Designing a minibinder against an OmpA-like domain

The target was an OmpA-like domain-containing protein from Pseudomonadota.

Target sequence: MTPTGRTRIDNTLAELKSSGIRLRSISIVGHTDPIGSLEFNQRLSVARANSVRDYLVAQGVPANIIQTEGRGPSELKVTEADCRAQGKAKNRTALIACYEPNRRVDIRAAGEQGG

Starting binder: GPMTAAEHIARTRRRARAYGVEFRIEQLPDGTVVVDLRAPALRPRDETPERVRERDRQFAEVARLALKAAAAVRAETGSTNLRVFIGIPYPYPN

In silico complex, binder last:
């Protein structure tokens, strides 16, 4: 995980706690770009999600409220067609750069206040 | 007098739009107020560490305003329950 990503997660959790919000669950979904085999990308997406989970557990989040999943390249933010339309698919290096938004983990925290 | 829930919501929506934050607020039939926030995607390759820290401050500001708006809705409607959802896209550039 990048230092900036770690800071963002920590700040968000601290803000919820300081606001009296009880953290109930965290969903962590890993994603890849479409380069490479589906099997490799599935494994990579799971590994990415688990890396985020391991960080949160190390920071004191109970493991039993964290769910991880890998979805490989099944939910692209940017497709090859998008990249071609923008003139960003002229070579492999350009395409890899264009796919950057797909290489991500989506974290969703759910919390409650009151009864 | 104090700001109304509608005024709080309008301020939060304006700030969210300015910062690229997705903000939604609704009240369920049982009275529960639901706030849903999503931070904009960061592209570390395209931004400096200083810009990233600024974006984090901006998201935190919208989140604080959203919680104030939810508190105002709860006060005006006599509701006690709040559910909050926060989405954080985390880049993995390599």
């Amino acid at each position: 995980m990048t230092p900036t990503g770690r800071t963002r997660i920590d700040n968000t959790l601290a803000e919820l706690k300081s606001s009296g919000i009880r953290l109930r669950s965290i969903s962590i979904v890993g994603h890849t770009d479409p380069i490479g085999s589906l099997e490799f990308n599935q494994r990579l997406s799971v590994a990415r999600a688990n890396s985020v989970r391991d960080y949160l557990v190390a920071q004191g989040v109970p493991a039993n409220i964290i769910q991880t999943e890998g979805r490989g390249p099944s939910e692209l933010k940017v497709t090859e067609a998008d990249c071609r339309a923008q003139g960003k698919a002229k070579n492999r290096t350009a395409l890899i750069a264009c796919y950057e938004p797909n290489r991500r983990v989506d974290i969703r925290a759910a919390g409650e206040q009151g009864g | 007098g104090p700001m109304t829930a509608a005024e709080h919501i309008a301020r939060t929506r304006r700030r969210a739009r300015a910062y690229g934050v997705e903000f939604r607020i609704e009240q369920l039939p049982d009275g529960t107020v639901v706030v849903d926030l999503r931070a904009p995607a960061l592209r570390p390759r395209d931004e400096t560490p200083e810009r990233v820290r600024e974006r984090d401050r901006q998201f935190a500001e919208v989140a604080r305003l959203a919680l104030k708006a939810a508190a105002a809705v709860r006060a005006e409607t006599g509701s006690t329950n709040l559910r909050v959802f926060i989405g954080i896209p985390y880049p993995y550039p390599n």

All structures and binding changes here were computed predictions, not observations.

Step 1. The binder's arginine 45 went to glutamate, arginine 83 to proline and phenylalanine 85 to leucine. Arg45 had paired with target Glu100, Arg83 had grazed the target, and Phe85 had rested on its Arg108 and Ala110. The predictions flagged a large affinity loss. No reliable pose emerged, perhaps because proline disrupted the binder's pairing strand and glutamate repelled Glu100.

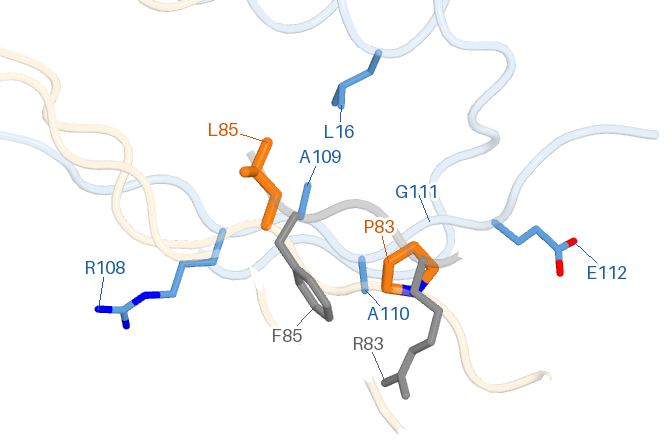
Leu85 and Pro83 near target Arg108 through Glu112, with old side chains gray, new ones orange and target residues blue. Throughout, dashed lines are the polar contacts of just the one model drawn; a bond that most other predictions lack is treated as absent in the text.

Step 2. Alanine 39 went to tyrosine, phenylalanine 59 to glutamine and isoleucine 88 to tyrosine. The first two had brushed target Arg8 and Thr12 respectively, while Ile88 lay against both. Predicted binding was on par with the starting design, which was kept. All the new side chains reached Arg8, possibly offsetting its lost salt bridge with binder Asp56.

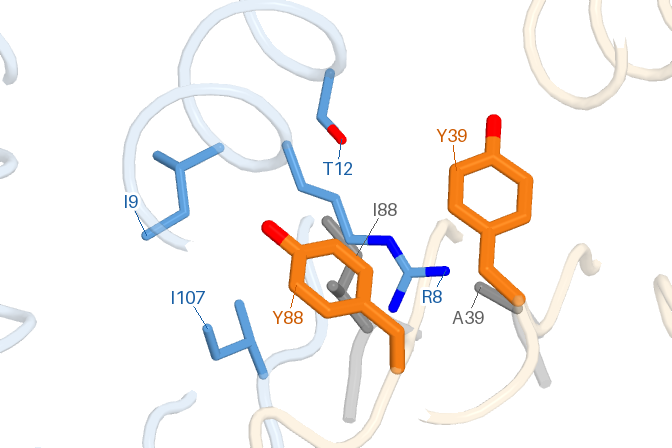
Tyr88 and Tyr39 with target Arg8, Ile9, Thr12 and Ile107.

Step 3. Leucine 42 went to serine, arginine 74 to lysine and isoleucine 88 to serine. Leu42 and Ile88 had flanked target Arg8, and Arg74 had hydrogen-bonded to target Gln113. Incorporating these substitutions sharply reduced predicted affinity. Ser42 lost contact, Lys74 hardly reached, and Ser88 traded packing for a hydrogen bond to Arg8, probably leaving the interface underfilled.

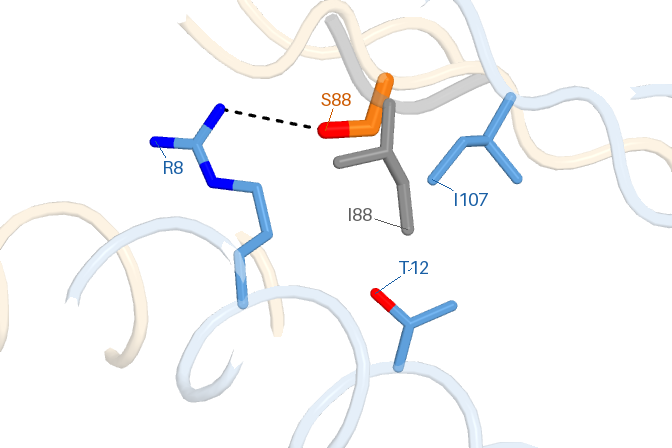
Ser88 with target Arg8, Thr12 and Ile107.

Step 4. Leucine 42, against target Arg8, went to glutamine, and leucine 82, against target Gln113, to alanine. This binder was a weaker predicted hit than the starting design. Gln42 hydrogen-bonded to Arg8, while Ala82 kept only backbone pairing. Lost packing at either site could have been responsible.

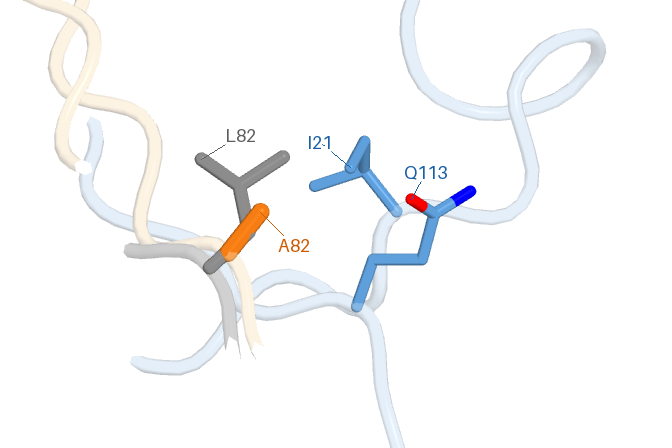
Ala82 with target Ile21 and Gln113.

Step 5. Arginine 11 went to leucine, arginine 64 to aspartate and leucine 82 to lysine. Arg11 had no lasting target contact, Arg64 had bridged to target Glu15, and Leu82 had leaned on Gln113. With these in place, predicted binding was much weaker. Lys82 retained only backbone pairing, and Asp64 brought a negative charge near Glu15, a plausible source of repulsion.

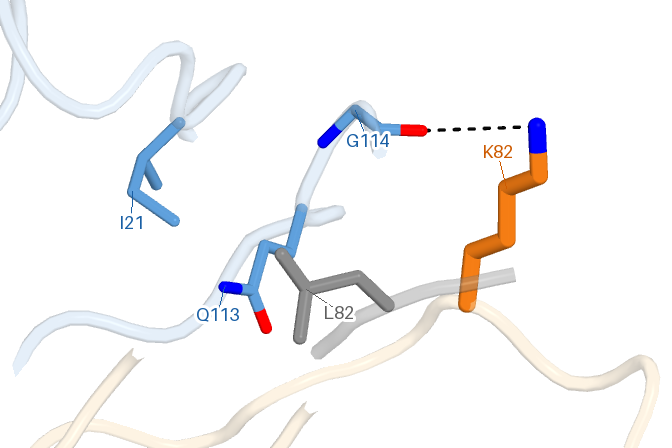
Lys82 with target Ile21, Gln113 and Gly114.

Step 6. Isoleucine 9 went to valine, arginine 64 to phenylalanine and tyrosine 90 to leucine. Binder Ile9 lay outside the interface, Arg64 paired with target Glu15, and Tyr90 sat among target Met1, Gly5, Ile9, Val52 and Val105. Together they strengthened predicted binding, giving a new best design so far. Leu90 kept the backbone pairing with Val105 and added target Arg8 and Ile107, suggesting a better fit to this largely nonpolar pocket. Neither other new residue made steady contact, so the Glu15 bridge seemed dispensable.

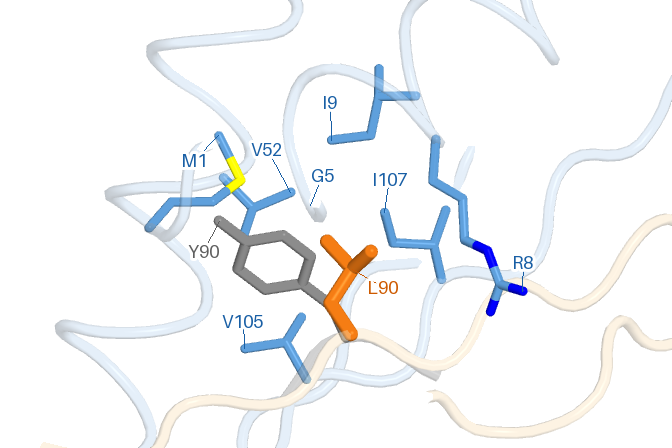
Leu90 among target Gly5, Arg8, Ile9, Val52, Val105 and Ile107.

Step 7. Tyrosine 19, away from the target, went to histidine, leucine 82 to proline and phenylalanine 85 to glutamate. The latter two had covered target Gln113, Arg108 and Ala110. The forecast was a large affinity loss against the step 6 design. Pro82 shifted its packing to Glu112, and Glu85 formed no salt bridge with Arg108, which may have preferred an aromatic face.

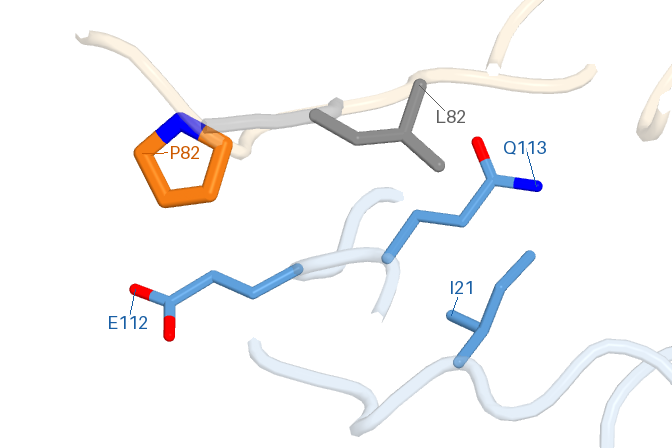
Pro82 with target Ile21, Glu112 and Gln113.

Step 8. Isoleucine 86 and glycine 87 both went to aspartate. Ile86 had touched target Leu16 and paired with the Ala109 backbone, while Gly87 skimmed Ile107 and Arg108. This variant's computed binding was far weaker than that of the best design so far. No dependable pose was found, and burying adjacent charges was the likely obstacle.

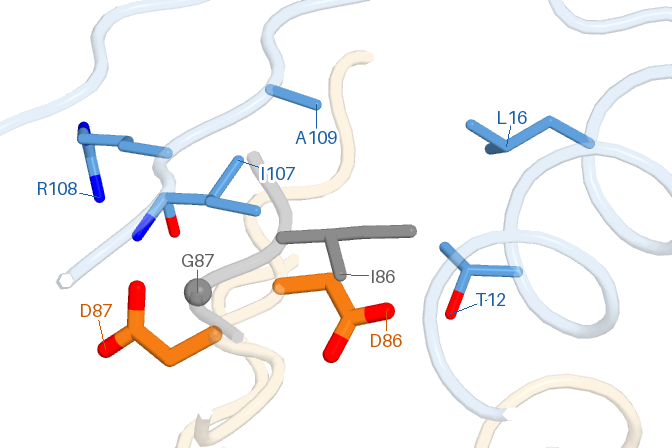
Asp86 and Asp87, overlaid on the earlier pose, near target Leu16 and Ile107 through Ala109.

Step 9. Aspartate 36 went to threonine, aspartate 56 to phenylalanine and leucine 90 to proline. The aspartates had bridged to target Arg108 and Arg8, and Leu90 had paired with Val105. Incorporating them greatly reduced predicted affinity. The pose became uncertain, possibly because proline lacks the backbone hydrogen used in strand pairing, although the salt bridges were removed too.

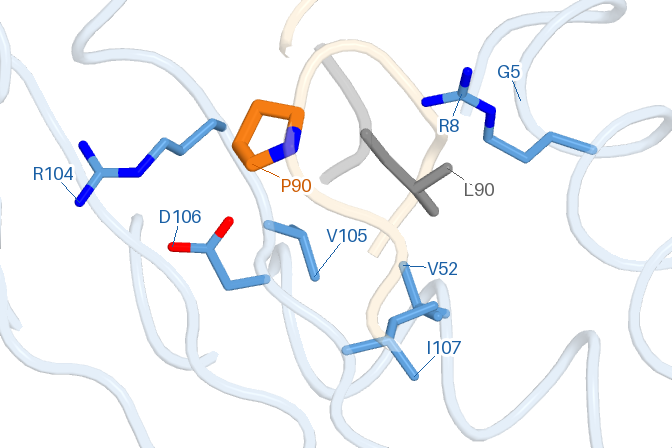
Pro90, overlaid on the earlier pose, near target Gly5, Val105 and Ile107.

Step 10. Aspartate 36, paired with target Arg108, went to glutamate, and asparagine 94, whose backbone bonded to target Arg48, to glutamine. The result was a weaker predicted hit. In a different pose, Gln94 reached target Thr32, Asp33, Leu44 and Arg103, but Glu36 lost contact. Keeping the charge apparently did not ensure the salt bridge.

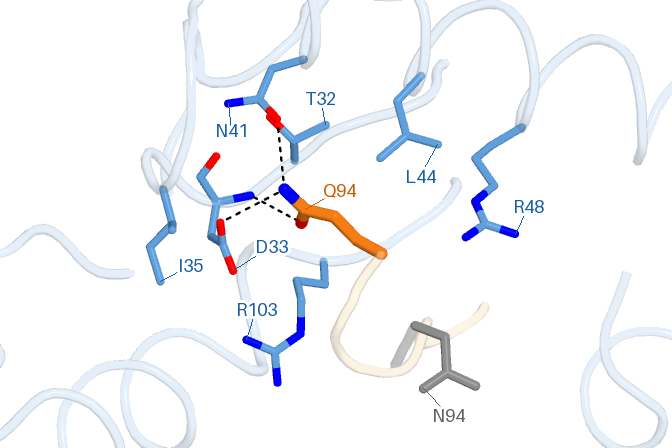
Gln94 with target Thr32, Asp33, Leu44, Arg48 and Arg103.

Step 11. Proline 40 went to glutamine, valine 52 to glutamine and arginine 74 to histidine. They had contacted target Arg8, Thr4 and Gln113, respectively. With these in place, modelled binding was much weaker. No trustworthy pose remained to show why.

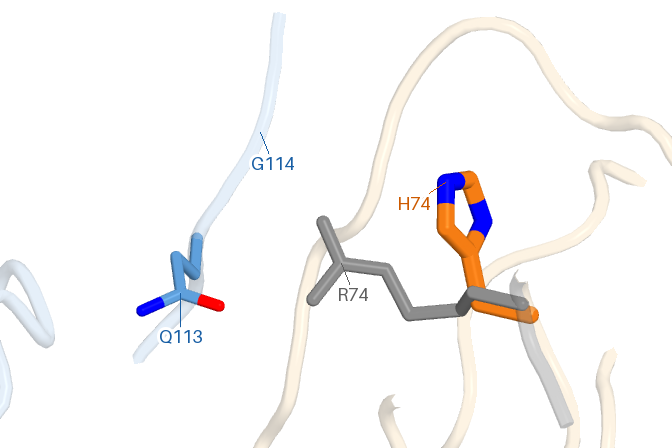
His74, overlaid on the earlier pose, near target Gln113 and Gly114.

Step 12. Alanine 39 went to glycine, aspartate 56 to glutamine and isoleucine 88 to leucine. All had met target Arg8, and Ile88 also touched Thr12 and paired with Ile107. Their effect was to weaken predicted binding greatly. The pose shifted and Leu88 lost the backbone pairing. Since tyrosine had been tolerated there, strand preference may have mattered more than size.

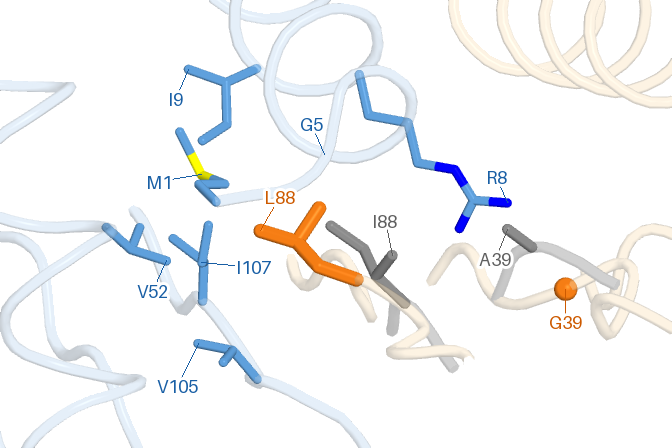
Leu88 and Gly39 near target Arg8, Ile9 and Ile107, with the old binder overlaid on the new pose.

Step 13. Valine 52 went to histidine, aspartate 56 to glutamine and proline 89 to tryptophan. Binder Val52 had touched target Thr4, and the others had bonded to Arg8. The predictions flagged an affinity loss. Trp89 spread over target Lys77, Arg104 and Asp106, perhaps displacing binder Arg38, which lost its salt bridge to Asp106.

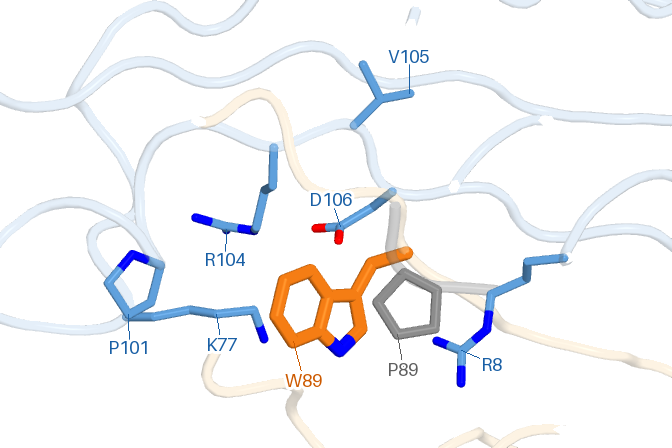
Trp89 with target Arg8, Lys77, Arg104 and Asp106.

Step 14. Asparagine 81 went to threonine and leucine 82 to glutamine. Asn81 had grazed the target's tail, and Leu82 had paired with its Gln113. Predicted binding matched the best design so far, which stayed. Thr81 made no lasting contact, and Gln82 hydrogen-bonded to Gln113, perhaps compensating for lost packing, backbone pairing and binder Arg74's bond.

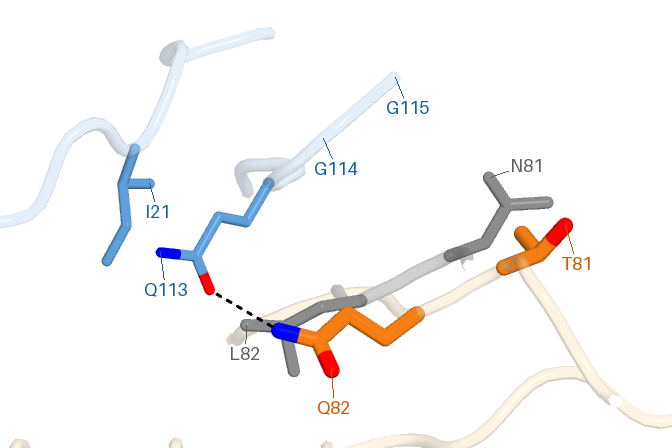
Gln82 and Thr81 near target Ile21 and Gln113 through Gly115.

Step 15. Leucine 42, against target Arg8, went to glutamate, and tyrosine 92 to isoleucine. Tyr92 had lain on target Met1, Arg48 and Val105, hydrogen-bonding to Met1 and Ser51. Incorporating the pair reduced predicted affinity. Glu42 lost contact, and Ile92 kept its backbone pairing with Arg103 but had no hydroxyl for those bonds. Either loss could have counted.

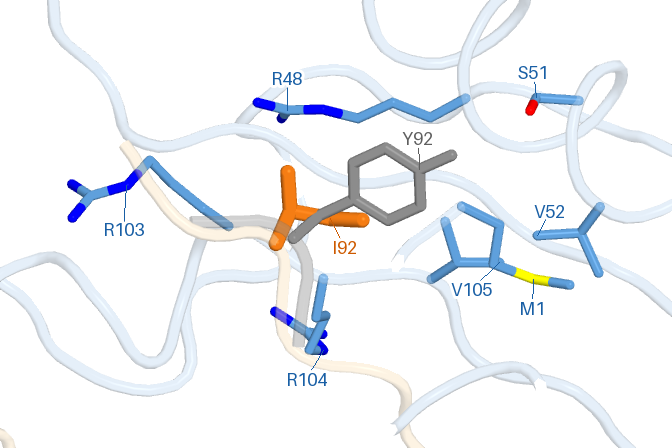
Ile92 with target Met1, Arg48, Ser51, Arg103 and Val105.

Step 16. Alanine 39 went to arginine and proline 91 to leucine. Ala39 had skimmed target Arg8, and Pro91 target Thr2, Arg103 and Arg104. This binder was a stronger predicted hit and became the best design so far. Arg39 lay along Arg8 despite their like charges and hydrogen-bonded to Thr12, while Leu91 reached target Pro101. The added reach apparently outweighed losing binder Asp56's salt bridge.

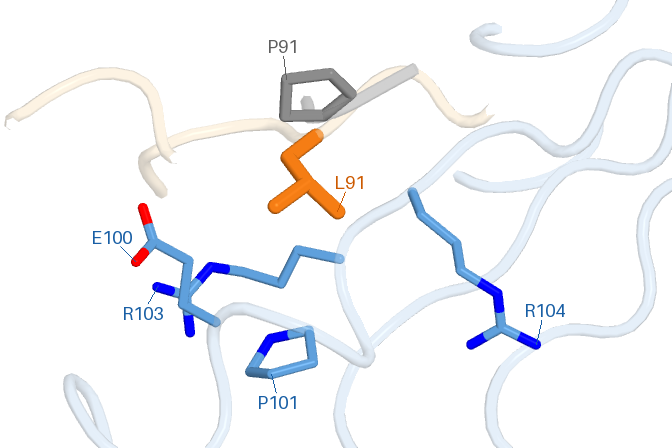
Leu91 with target Glu100, Pro101, Arg103 and Arg104.

Step 17. Arginine 45 went to phenylalanine, leucine 90 to aspartate and leucine 91 to tryptophan. Arg45 had brushed target Ala97, Leu90 had occupied the pocket by Gly5 and Ile107, and Leu91 had touched Pro101. With these in place, predicted binding was far weaker. Phe45 met Glu100, Asp90 turned toward target Lys77 and Arg104, and Trp91 took over the pocket and Val105 pairing. The strand seemingly slipped to avoid burying a charge.

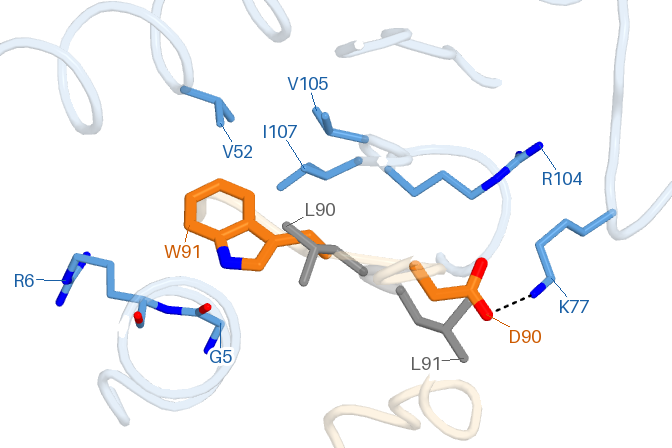
Asp90 and Trp91 near target Gly5, Lys77, Arg104 and Val105, with the old binder overlaid on the new pose.

Step 18. Leucine 67, against target Ile21, went to lysine, and phenylalanine 85, on target Arg108 and Ala110, to tyrosine. They left predicted binding essentially as it was and were not kept. Lys67 only grazed target Ser19, while Tyr85 preserved the packing, suggesting that either ring suited the site.

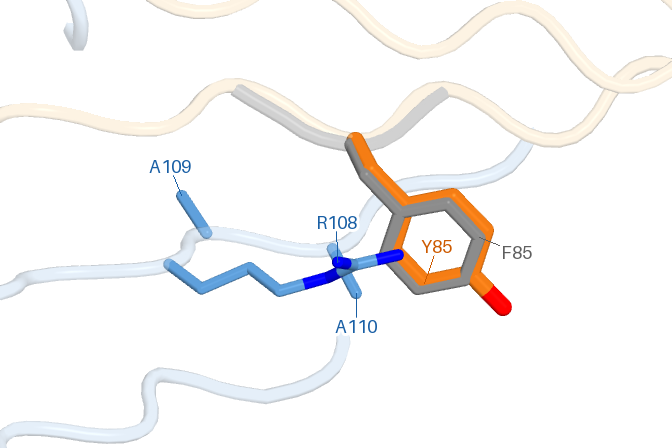
Tyr85 with target Arg108, Ala109 and Ala110.

The best design overall came from step 16, with far stronger predicted binding than the start. It carried Val9, Arg39, Phe64, Leu90 and Leu91.

Final binder: GPMTAAEHVARTRRRARAYGVEFRIEQLPDGTVVVDLRRPALRPRDETPERVRERDRQFAEVAFLALKAAAAVRAETGSTNLRVFIGIPLLYPN

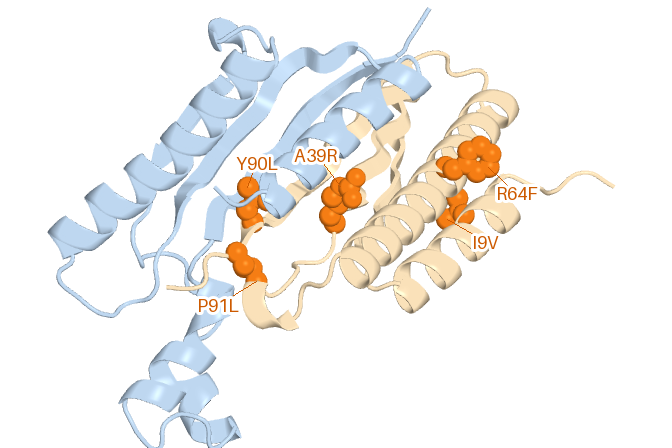
The final complex, with the target pale blue, the binder pale orange and side chains changed from the start as orange spheres.

The predictions favored a binder strand, residues 82 to 92, paired backbone to backbone with target Arg103 through Gln113. Toward the target's first helix, they favored nonpolar Val84, Ile86, Ile88 and Leu90, with tyrosine tolerated at 88. They also favored an aromatic ring at 85 over target Arg108, Leu91 against Pro101, and Tyr92 beside Arg48. Outside the strand, they favored Arg39 and Leu42 against target Arg8, and Asp36 opposite Arg108.

The changes to avoid were new prolines in the strand, acidic residues at 85, 86, 87 or 90, serine or leucine at 88, and polar residues at 42. Because substitutions always came in groups, each of these preferences remained an inference.